The target is a bacterial DUF5659 domain-containing protein, and the sequence used here may be just one domain of it. Its site combines two helical stretches with the adjoining loops, offering small and aliphatic side chains, exposed backbone and a few charges. The binder is a 125-residue nanobody (VHH). All structures and binding effects described here come from calculation, not from experiment.

Target sequence: MHPKTYETSDLDLSAVLMTAGVSLLDAYRNGDNRTTFSFDDAQECCEVIRRGYVAGTLSQPSCALLRNLRSLKWRLHQL

Starting nanobody: QVQLVESGGGSVQAGGSLRLSCAASGNTSSLHAMGWFRQGPGKEREGVASIIINLSVSYYTDSVKGRFTISQDNAKNTIYLQMNSLKPEDTAMYFCAGARRGIRWPFDPDEYDYWGRGTQVTVSS

A model of the two together, with the target as the first chain:
């Protein structure tokens, strides 16, 4: 099986994916001073999560979401 | 080869609560998503809530947000639908559905391979 990854520079979406239980594999800066987050998408579910987030149909625990967002912001300071 | 059995339906006055259960048996390791659909009198079947198995992801239609909660108990191969603040409009046959593959459209019935017989929910004024 070939590993599948899902990449995004959207910090809020990245927190949503983490809160859903999708594993963050890497975070790195591009030459344009943007950070790319790479997620394990072996179950091919990141796109349906993104669609639900954009459409407002996705529901997640607010405390976990905010905690994950804070964790990602800390990681950005270390890059 | 997955069988889905709903329970917990019944009659309740508006403002009341019910909790539906859907027990899955058979080759349950093949399930990637589960959800609840409903069909009211003279209406087409519509999605209500869905969950992706093994992830902390739940989806809700606008008509039930804030009132209904889907949850799962993986040890029992069971999902639940907690229905609070019930309205007469929620009267319907509620169906449990399961998908063998990752879903792309959580409320599209064609994404789901297995269906239960349904459990009736009736909400009176």
């Amino acid at each position: 099986m070939h590993p599948k990854t899902y990449e995004t520079s959207d910090l809020d979406l990245s927190a949503v994916l983490m809160t859903a239980g999708v594993s963050l594999l890497d975070a790195y800066r591009n030459g344009d001073n943007r950070t790319t987050f790479s997620f394990d998408d072996a179950q091919e579910c990141c796109e349906v999560i993104r669609r639900g987030y954009v459409a407002g149909t996705l529901s997640q625990p607010s405390c976990a979401l905010l905690r994950n967002l804070r964790s990602l912001k800390w990681r950005l300071h270390q890059l | 080869q997955v069988q889905l059995v709903e329970s917990g339906g019944g009659s309740v006055q508006a403002g009341g609560s019910l909790r539906l259960s859907c027990a899955a048996s058979g080759n349950t390791s093949s399930l990637h998503a589960m959800g609840w659909f409903r069909q009211g009198p003279g209406k087409e079947r519509e999605g209500v809530a869905s969950i992706i198995i093994n992830l902390s992801v739940s989806y809700y239609t606008d008509s039930v947000k804030g009132r209904f909660t889907i949850s799962q108990d993986n040890a029992k191969n069971t999902i639940y639908l907690q229905m609070n603040s019930l309205k007469p409009e929620d009267t319907a046959m509620y169906f449990c559905a399961g998908a063998r593959r990752g879903i792309r459209w959580p409320f599209d019935p064609d994404e789901y391979d297995y269906w239960g017989r349904g459990t009736q929910v009736t909400v009176s004024s």

Residues are numbered sequentially along each chain, not by an antibody scheme. In the starting design, which is the first baseline, CDR2 lies against target A20, G21, C45 and the stretch from V48 to S59. Framework residues Y60 and K65 hydrogen-bond to the backbone of target T57 and G56, while CDR3 meets target V48, R51 and T57. Replacements always refer to the nanobody.

Y59F, in CDR2, outperforms the baseline in silico. The tyrosine rests against target V48, G52, T57 and L58 and hydrogen-bonds to the V48 backbone. Phenylalanine gives up that bond, keeps the other contacts and adds target I49. This largely nonpolar patch seems to suit a plain ring better than one bearing a hydroxyl. Y59F enters the baseline.

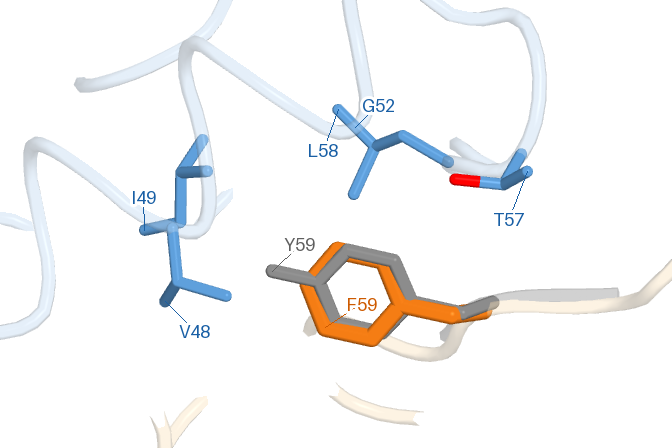
Y59F beside target V48, I49, G52, T57 and L58, with the old side chain in gray, the new one in orange and target residues in blue. Dashes in these pictures mark polar contacts in a single prediction; the text goes by what most predictions agree on, which may be fewer bonds.

I103Y, in CDR3, is computed to be unfavorable. Isoleucine only grazes target V48, whereas tyrosine presses against it. Nanobody W105 gains contact with target T57, but P106 loses V48, so the larger ring may displace its neighbors more than it adds to the interface. I103 stays.

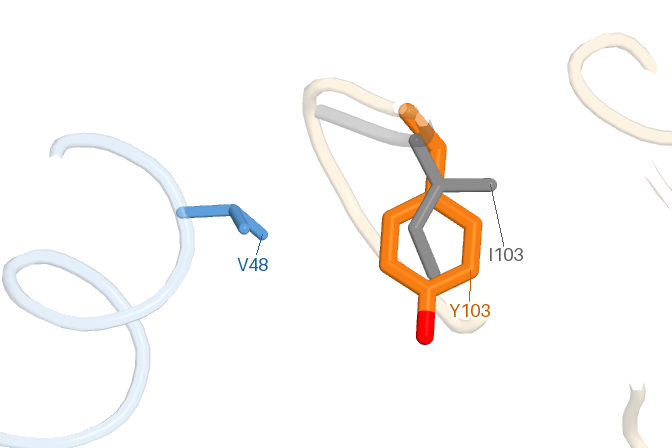
I103Y next to target V48.

With F59H in CDR2, predicted binding is greatly reduced. The nanobody adopts a different pose, in which histidine touches target L25 and hydrogen-bonds to its backbone, away from the patch that phenylalanine covers. A smaller, polar ring apparently cannot anchor the original arrangement, and F59 is kept.

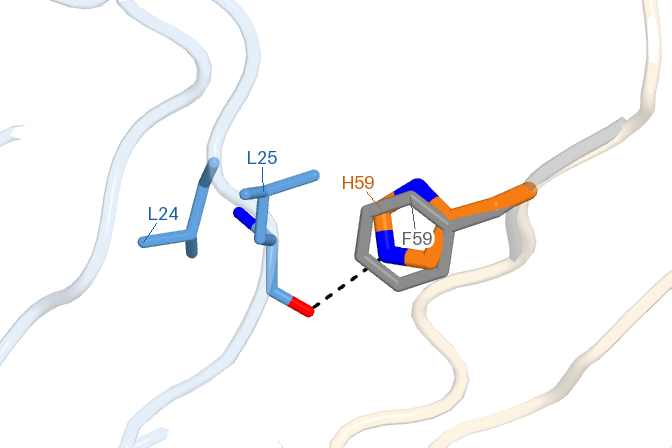
F59H near target L24 and L25, with the old binder laid onto the new pose.

V57A, in CDR2, is favored by the calculation. In the current baseline, valine contacts target L58, while alanine meets I49 instead. Nanobody I52 also reaches target I49, and S56 gains contact with target A20. Trimming the branched side chain probably lets the loop settle closer to the helices. The baseline now carries Y59F+V57A.

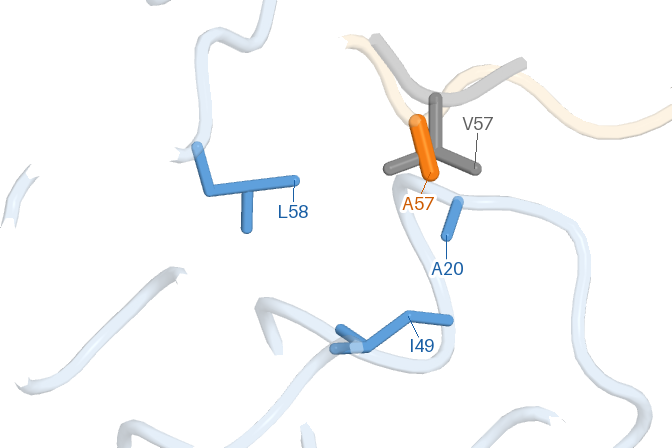
V57A among target A20, I49 and L58.

I103L, in CDR3, is predicted to be neutral. Leucine makes fuller contact with target V48 than isoleucine does, but the extra packing brings no evident benefit, and the baseline keeps I103.

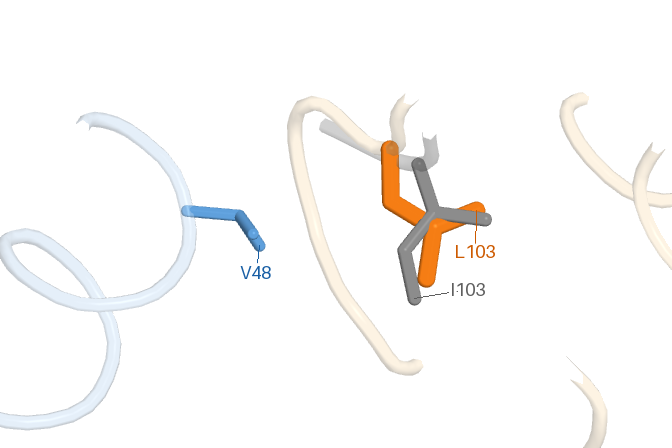
I103L next to target V48.

F59Y, which restores the CDR2 tyrosine, underperforms in silico. The hydrogen bond to the target V48 backbone returns, but the ring no longer packs against V48 or I49. Nanobody I52 and A57 lose target I49 as well. The hydroxyl appears to hold the loop off the helix at a cost its bond does not repay, so F59 stays.

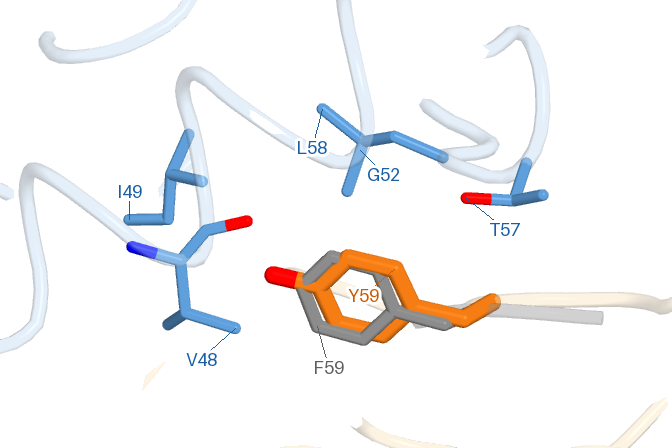
F59Y with target V48, I49, G52, T57 and L58.

I103V, in CDR3, leaves predicted binding unchanged. Like isoleucine, valine only brushes target V48, suggesting that this position is peripheral and accepts a range of aliphatic side chains. It is not adopted.

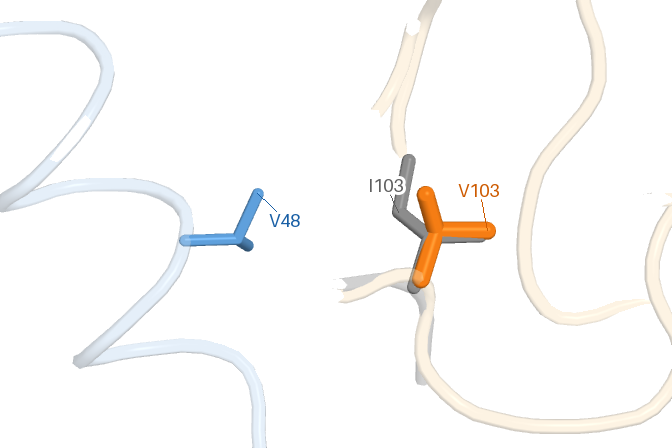
I103V next to target V48.

R104K, also in CDR3, is computed to be neutral. Both residues hydrogen-bond to target R51 through their own backbone, so exchanging one positive side chain for another leaves the interaction intact. The baseline is unchanged.

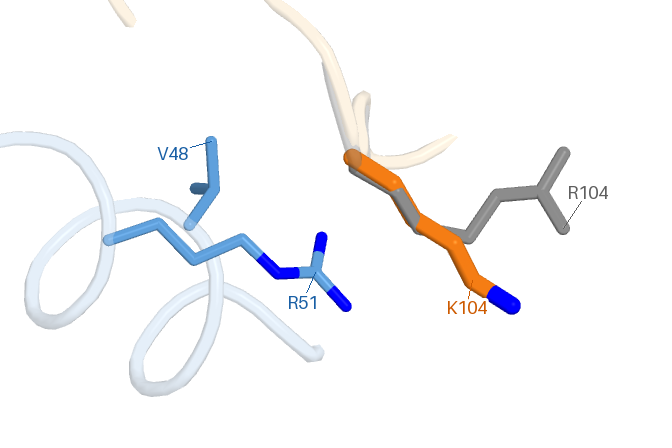
R104K near target V48 and R51.

For S58D in CDR2, the calculation shows no real preference. Serine and aspartate make the same backbone-to-backbone hydrogen bond with target S59, and the added charge finds no partner. S58 stays.

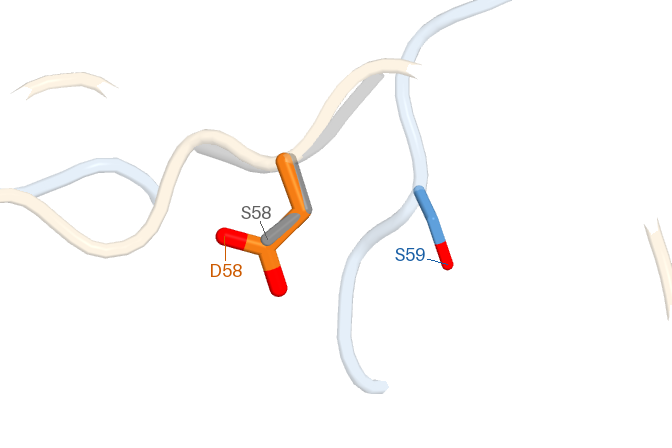
S58D opposite target S59.

F59W, in CDR2, is predicted to be strongly deleterious. Tryptophan still reaches target V48, I49, T57 and L58 but loses G52, and nanobody F107 comes away from target T57. Glycine leaves a shallow space on the helix that a phenyl ring can lie in, and the larger indole probably fits it poorly. F59 is retained.

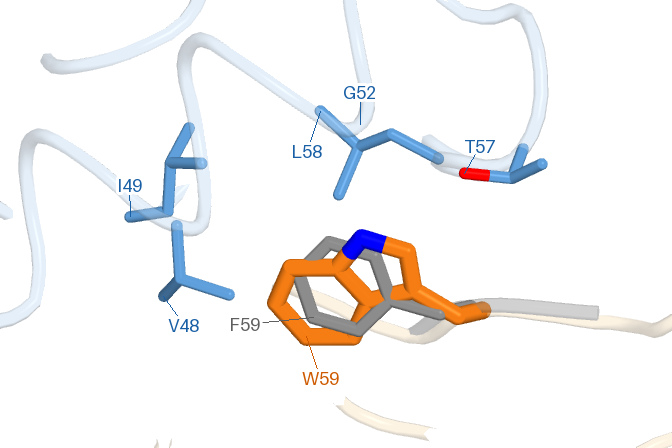
F59W with target V48, I49, G52, T57 and L58.

L55S, in CDR2, is disfavored by the calculation. Leucine covers target A20, G21 and C45, whereas serine offers only a hydrogen bond to the A20 backbone. Neighboring S56 gains a bond to the target T19 backbone but loses its packing against A20. The new polar contacts do not seem to compensate for the lost nonpolar cover, and L55 stays.

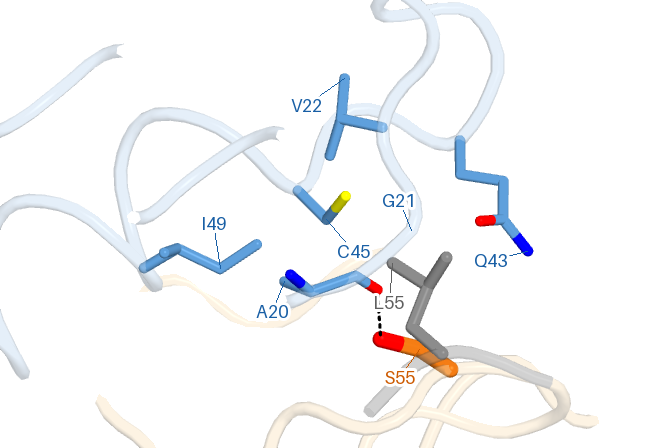
L55S near target A20, G21 and C45.

A57V+S58G+F59Y, all in CDR2, underperforms by a wide margin in silico. The variant cannot be placed reliably on the target, so its contacts are unknown. It undoes both earlier gains and puts a flexible glycine where the backbone pairs with target S59. That flexibility could add to the damage, but the comparison does not separate the effects. None of the replacements is kept.

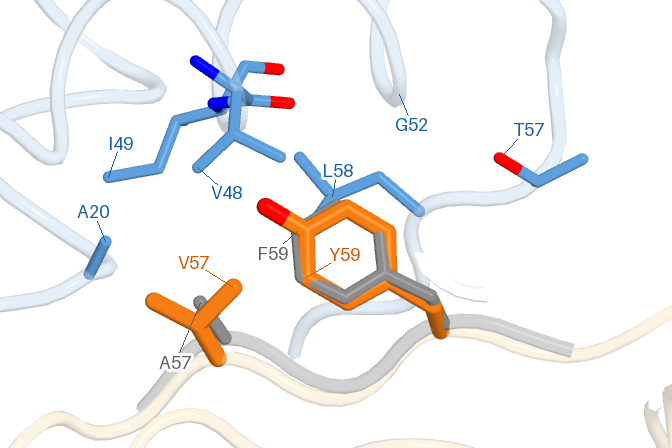
F59Y and A57V near target A20, V48, I49, G52, T57 and L58.

With S58K+R104Y+P106E, spanning CDR2 and CDR3, predicted binding is improved. K58 preserves the backbone bond to target S59. Y104 keeps the backbone bond to target R51 and adds packing against E47 and R51. E106 retains the contact proline had with target V48, while forming a salt bridge with R51 and a hydrogen bond to T57. Nanobody L55 loses target A20.

Trading a positive residue near target R51 for an aromatic one, and supplying a carboxylate close by, plausibly complements that arginine. No replacement can be credited individually, however, and all three join the baseline.

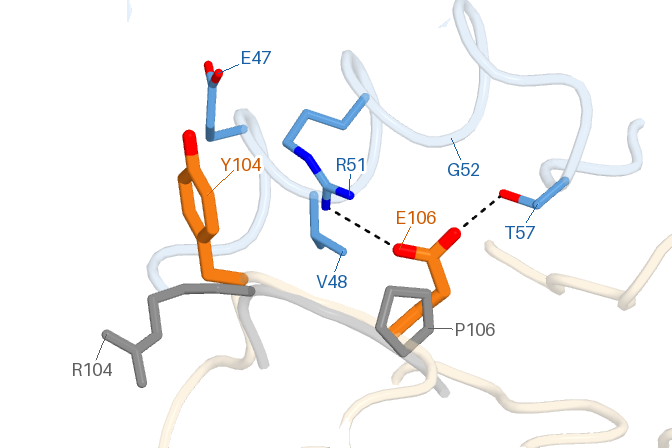
R104Y and P106E with target E47, V48, R51 and T57.

K58W+F59V+F107Q, in CDR2 and CDR3, is computed to be highly unfavorable. No dependable binding arrangement emerges. The variant removes the F59 ring from its nonpolar patch and the F107 ring from target T57, while adding bulk opposite target S59. Lost aromatic packing is a plausible cause, though the blame cannot be apportioned. The baseline stands.

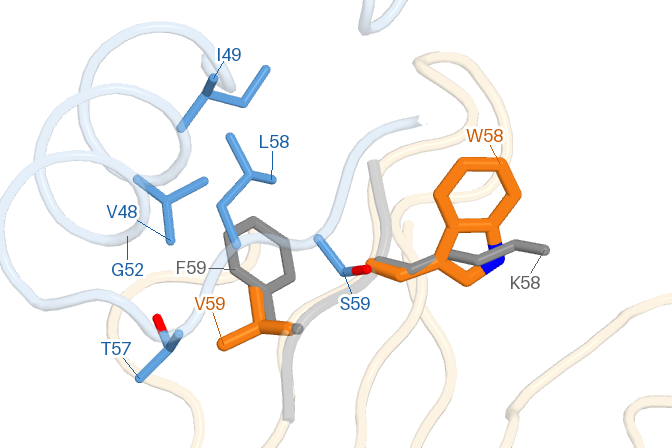
F59V and K58W near target V48, I49, G52, T57, L58 and S59, with the variant laid onto the earlier design's pose.

K58R+F59L+G102K, again across CDR2 and CDR3, is strongly disfavored by the calculation. R58 keeps the backbone bond to target S59. Where G102 only skims target Q43 and E44, lysine lies against both and hydrogen-bonds to the target A42 backbone. L59, however, holds only target L58 from the patch phenylalanine covers. Nanobody I52 loses target I49, I103 loses V48, and E106 loses its bond to T57. Gains at the rim seem unable to offset a loosened center, and the variant is set aside.

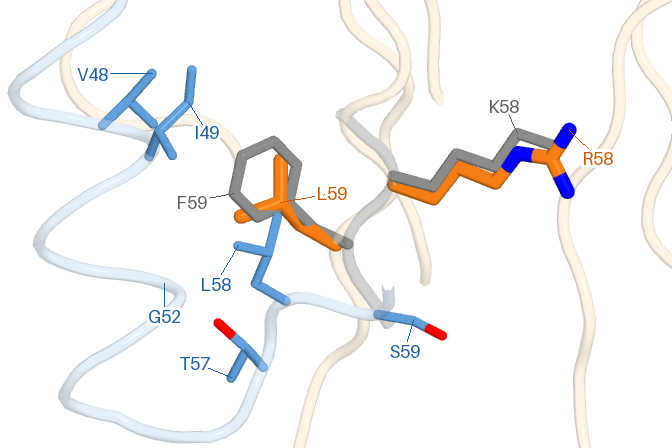
F59L and K58R with target V48, I49, G52, T57, L58 and S59.

F59H, now in the baseline with the altered CDR3, sharply reduces predicted binding. This time the model gives no trustworthy placement at all. The added contacts around target R51 apparently cannot make up for a polar ring at the nonpolar patch in place of phenylalanine, so F59 stays.

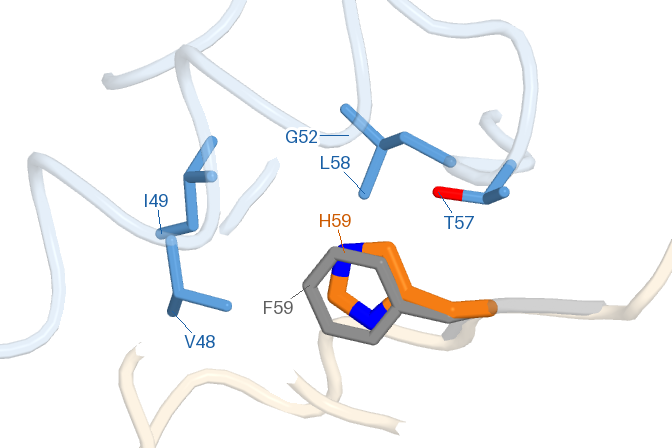
F59H near target V48, I49, G52, T57 and L58, with the variant laid onto the earlier design's pose.

L55E+S56E+F107A, in CDR2 and CDR3, is predicted to be severely deleterious. The position of the nanobody becomes too uncertain to assign contacts. Glutamates replace residues that lie against uncharged target A20, G21 and C45, and alanine removes the ring that meets target T57. Either burying charge or losing packing could be responsible. The baseline is retained.

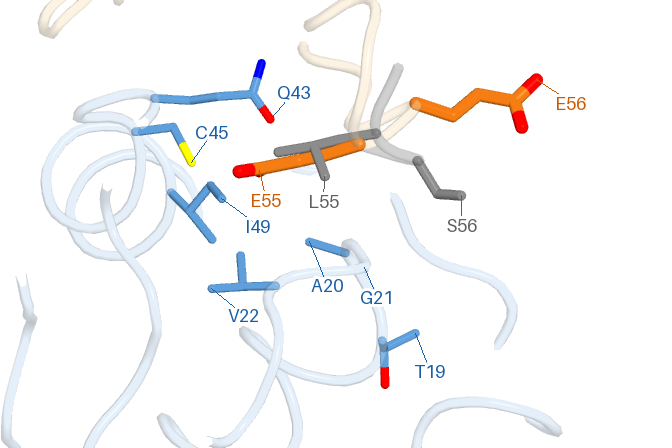
L55E and S56E near target T19, A20, G21 and C45, with the variant laid onto the earlier design's pose.

F59L alone, in CDR2, is computed to be very unfavorable. Leucine touches target L58 but loses V48, I49, G52 and T57. Hydrophobicity is apparently not enough without the reach and flat face of the ring. This replacement could by itself account for the poor showing of K58R+F59L+G102K, and it is not kept.

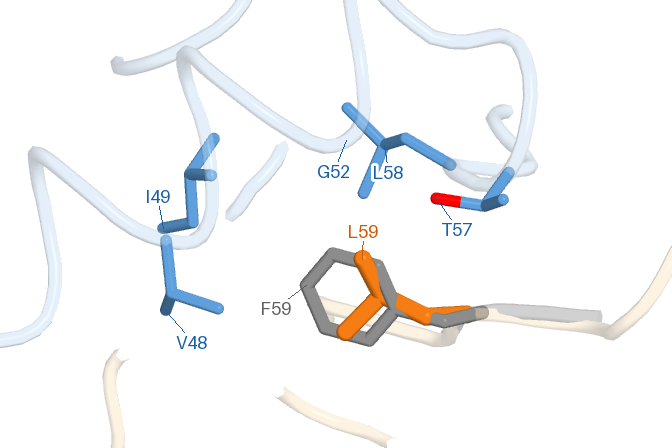
F59L with target V48, I49, G52, T57 and L58.

L55Q, in CDR2, underperforms in silico. Glutamine keeps contact with target C45 but loses G21, and nanobody E106 comes away from target V48. As with serine, a polar side chain seems less suited to this spot than leucine, which stays.

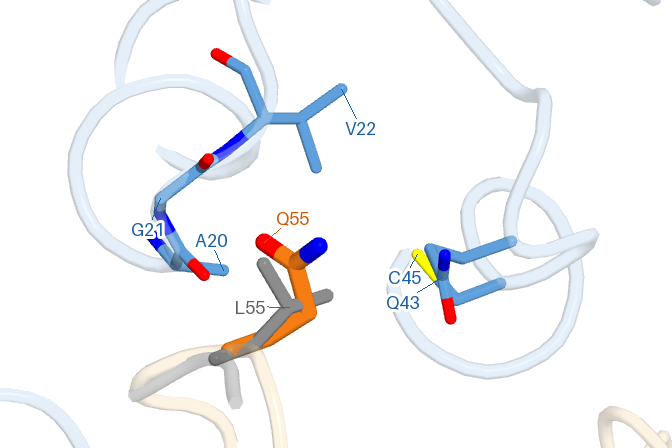
L55Q near target A20, G21 and C45.

The best design overall is V57A+S58K+Y59F+R104Y+P106E. It far outperforms the starting nanobody in silico, and its interface is modelled with confidence.

Final nanobody: QVQLVESGGGSVQAGGSLRLSCAASGNTSSLHAMGWFRQGPGKEREGVASIIINLSAKFYTDSVKGRFTISQDNAKNTIYLQMNSLKPEDTAMYFCAGARRGIYWEFDPDEYDYWGRGTQVTVSS

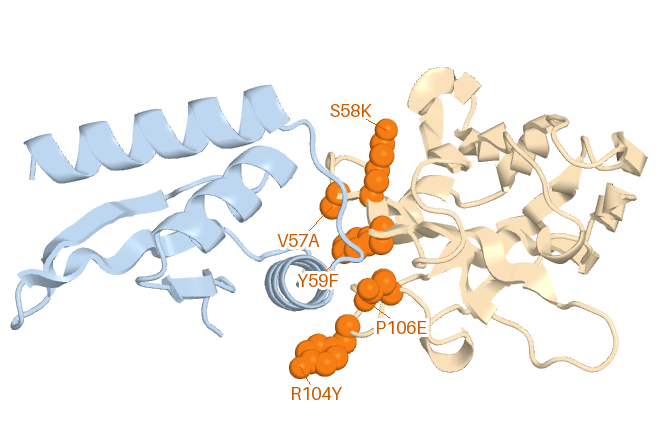
The whole final complex, with the target in pale blue, the binder in pale orange and side chains that differ from the start as orange spheres.

The predictions favor a nanobody built around F59, whose flat, nonpolar ring spans target V48, I49, G52, T57 and L58. Tyrosine is computed to be worse there, and histidine, leucine and tryptophan much worse. Nearby, the calculations prefer a small alanine at nanobody position 57, which meets target I49 alongside I52, and a hydrophobic leucine at 55 against target G21 and C45. Backbone hydrogen bonds link nanobody S56, K58 and Y60 to target A20, S59 and T57, and K65 reaches the backbone of target G56. The side chain at nanobody position 58 appears to have some freedom, although glycine and tryptophan occur only in strongly disfavored combinations.

In CDR3, the predictions favor aromatic Y104 and acidic E106, tested together and with K58, which join W105 around target R51. Nanobody F107 lies against target T57 and is replaced only in disfavored combinations, while position 103 accepts isoleucine, leucine or valine but not tyrosine as readily. The calculations argue against changing the size or polarity of the ring at 59, placing polar side chains at 55, and trading close nonpolar packing for an extra hydrogen bond.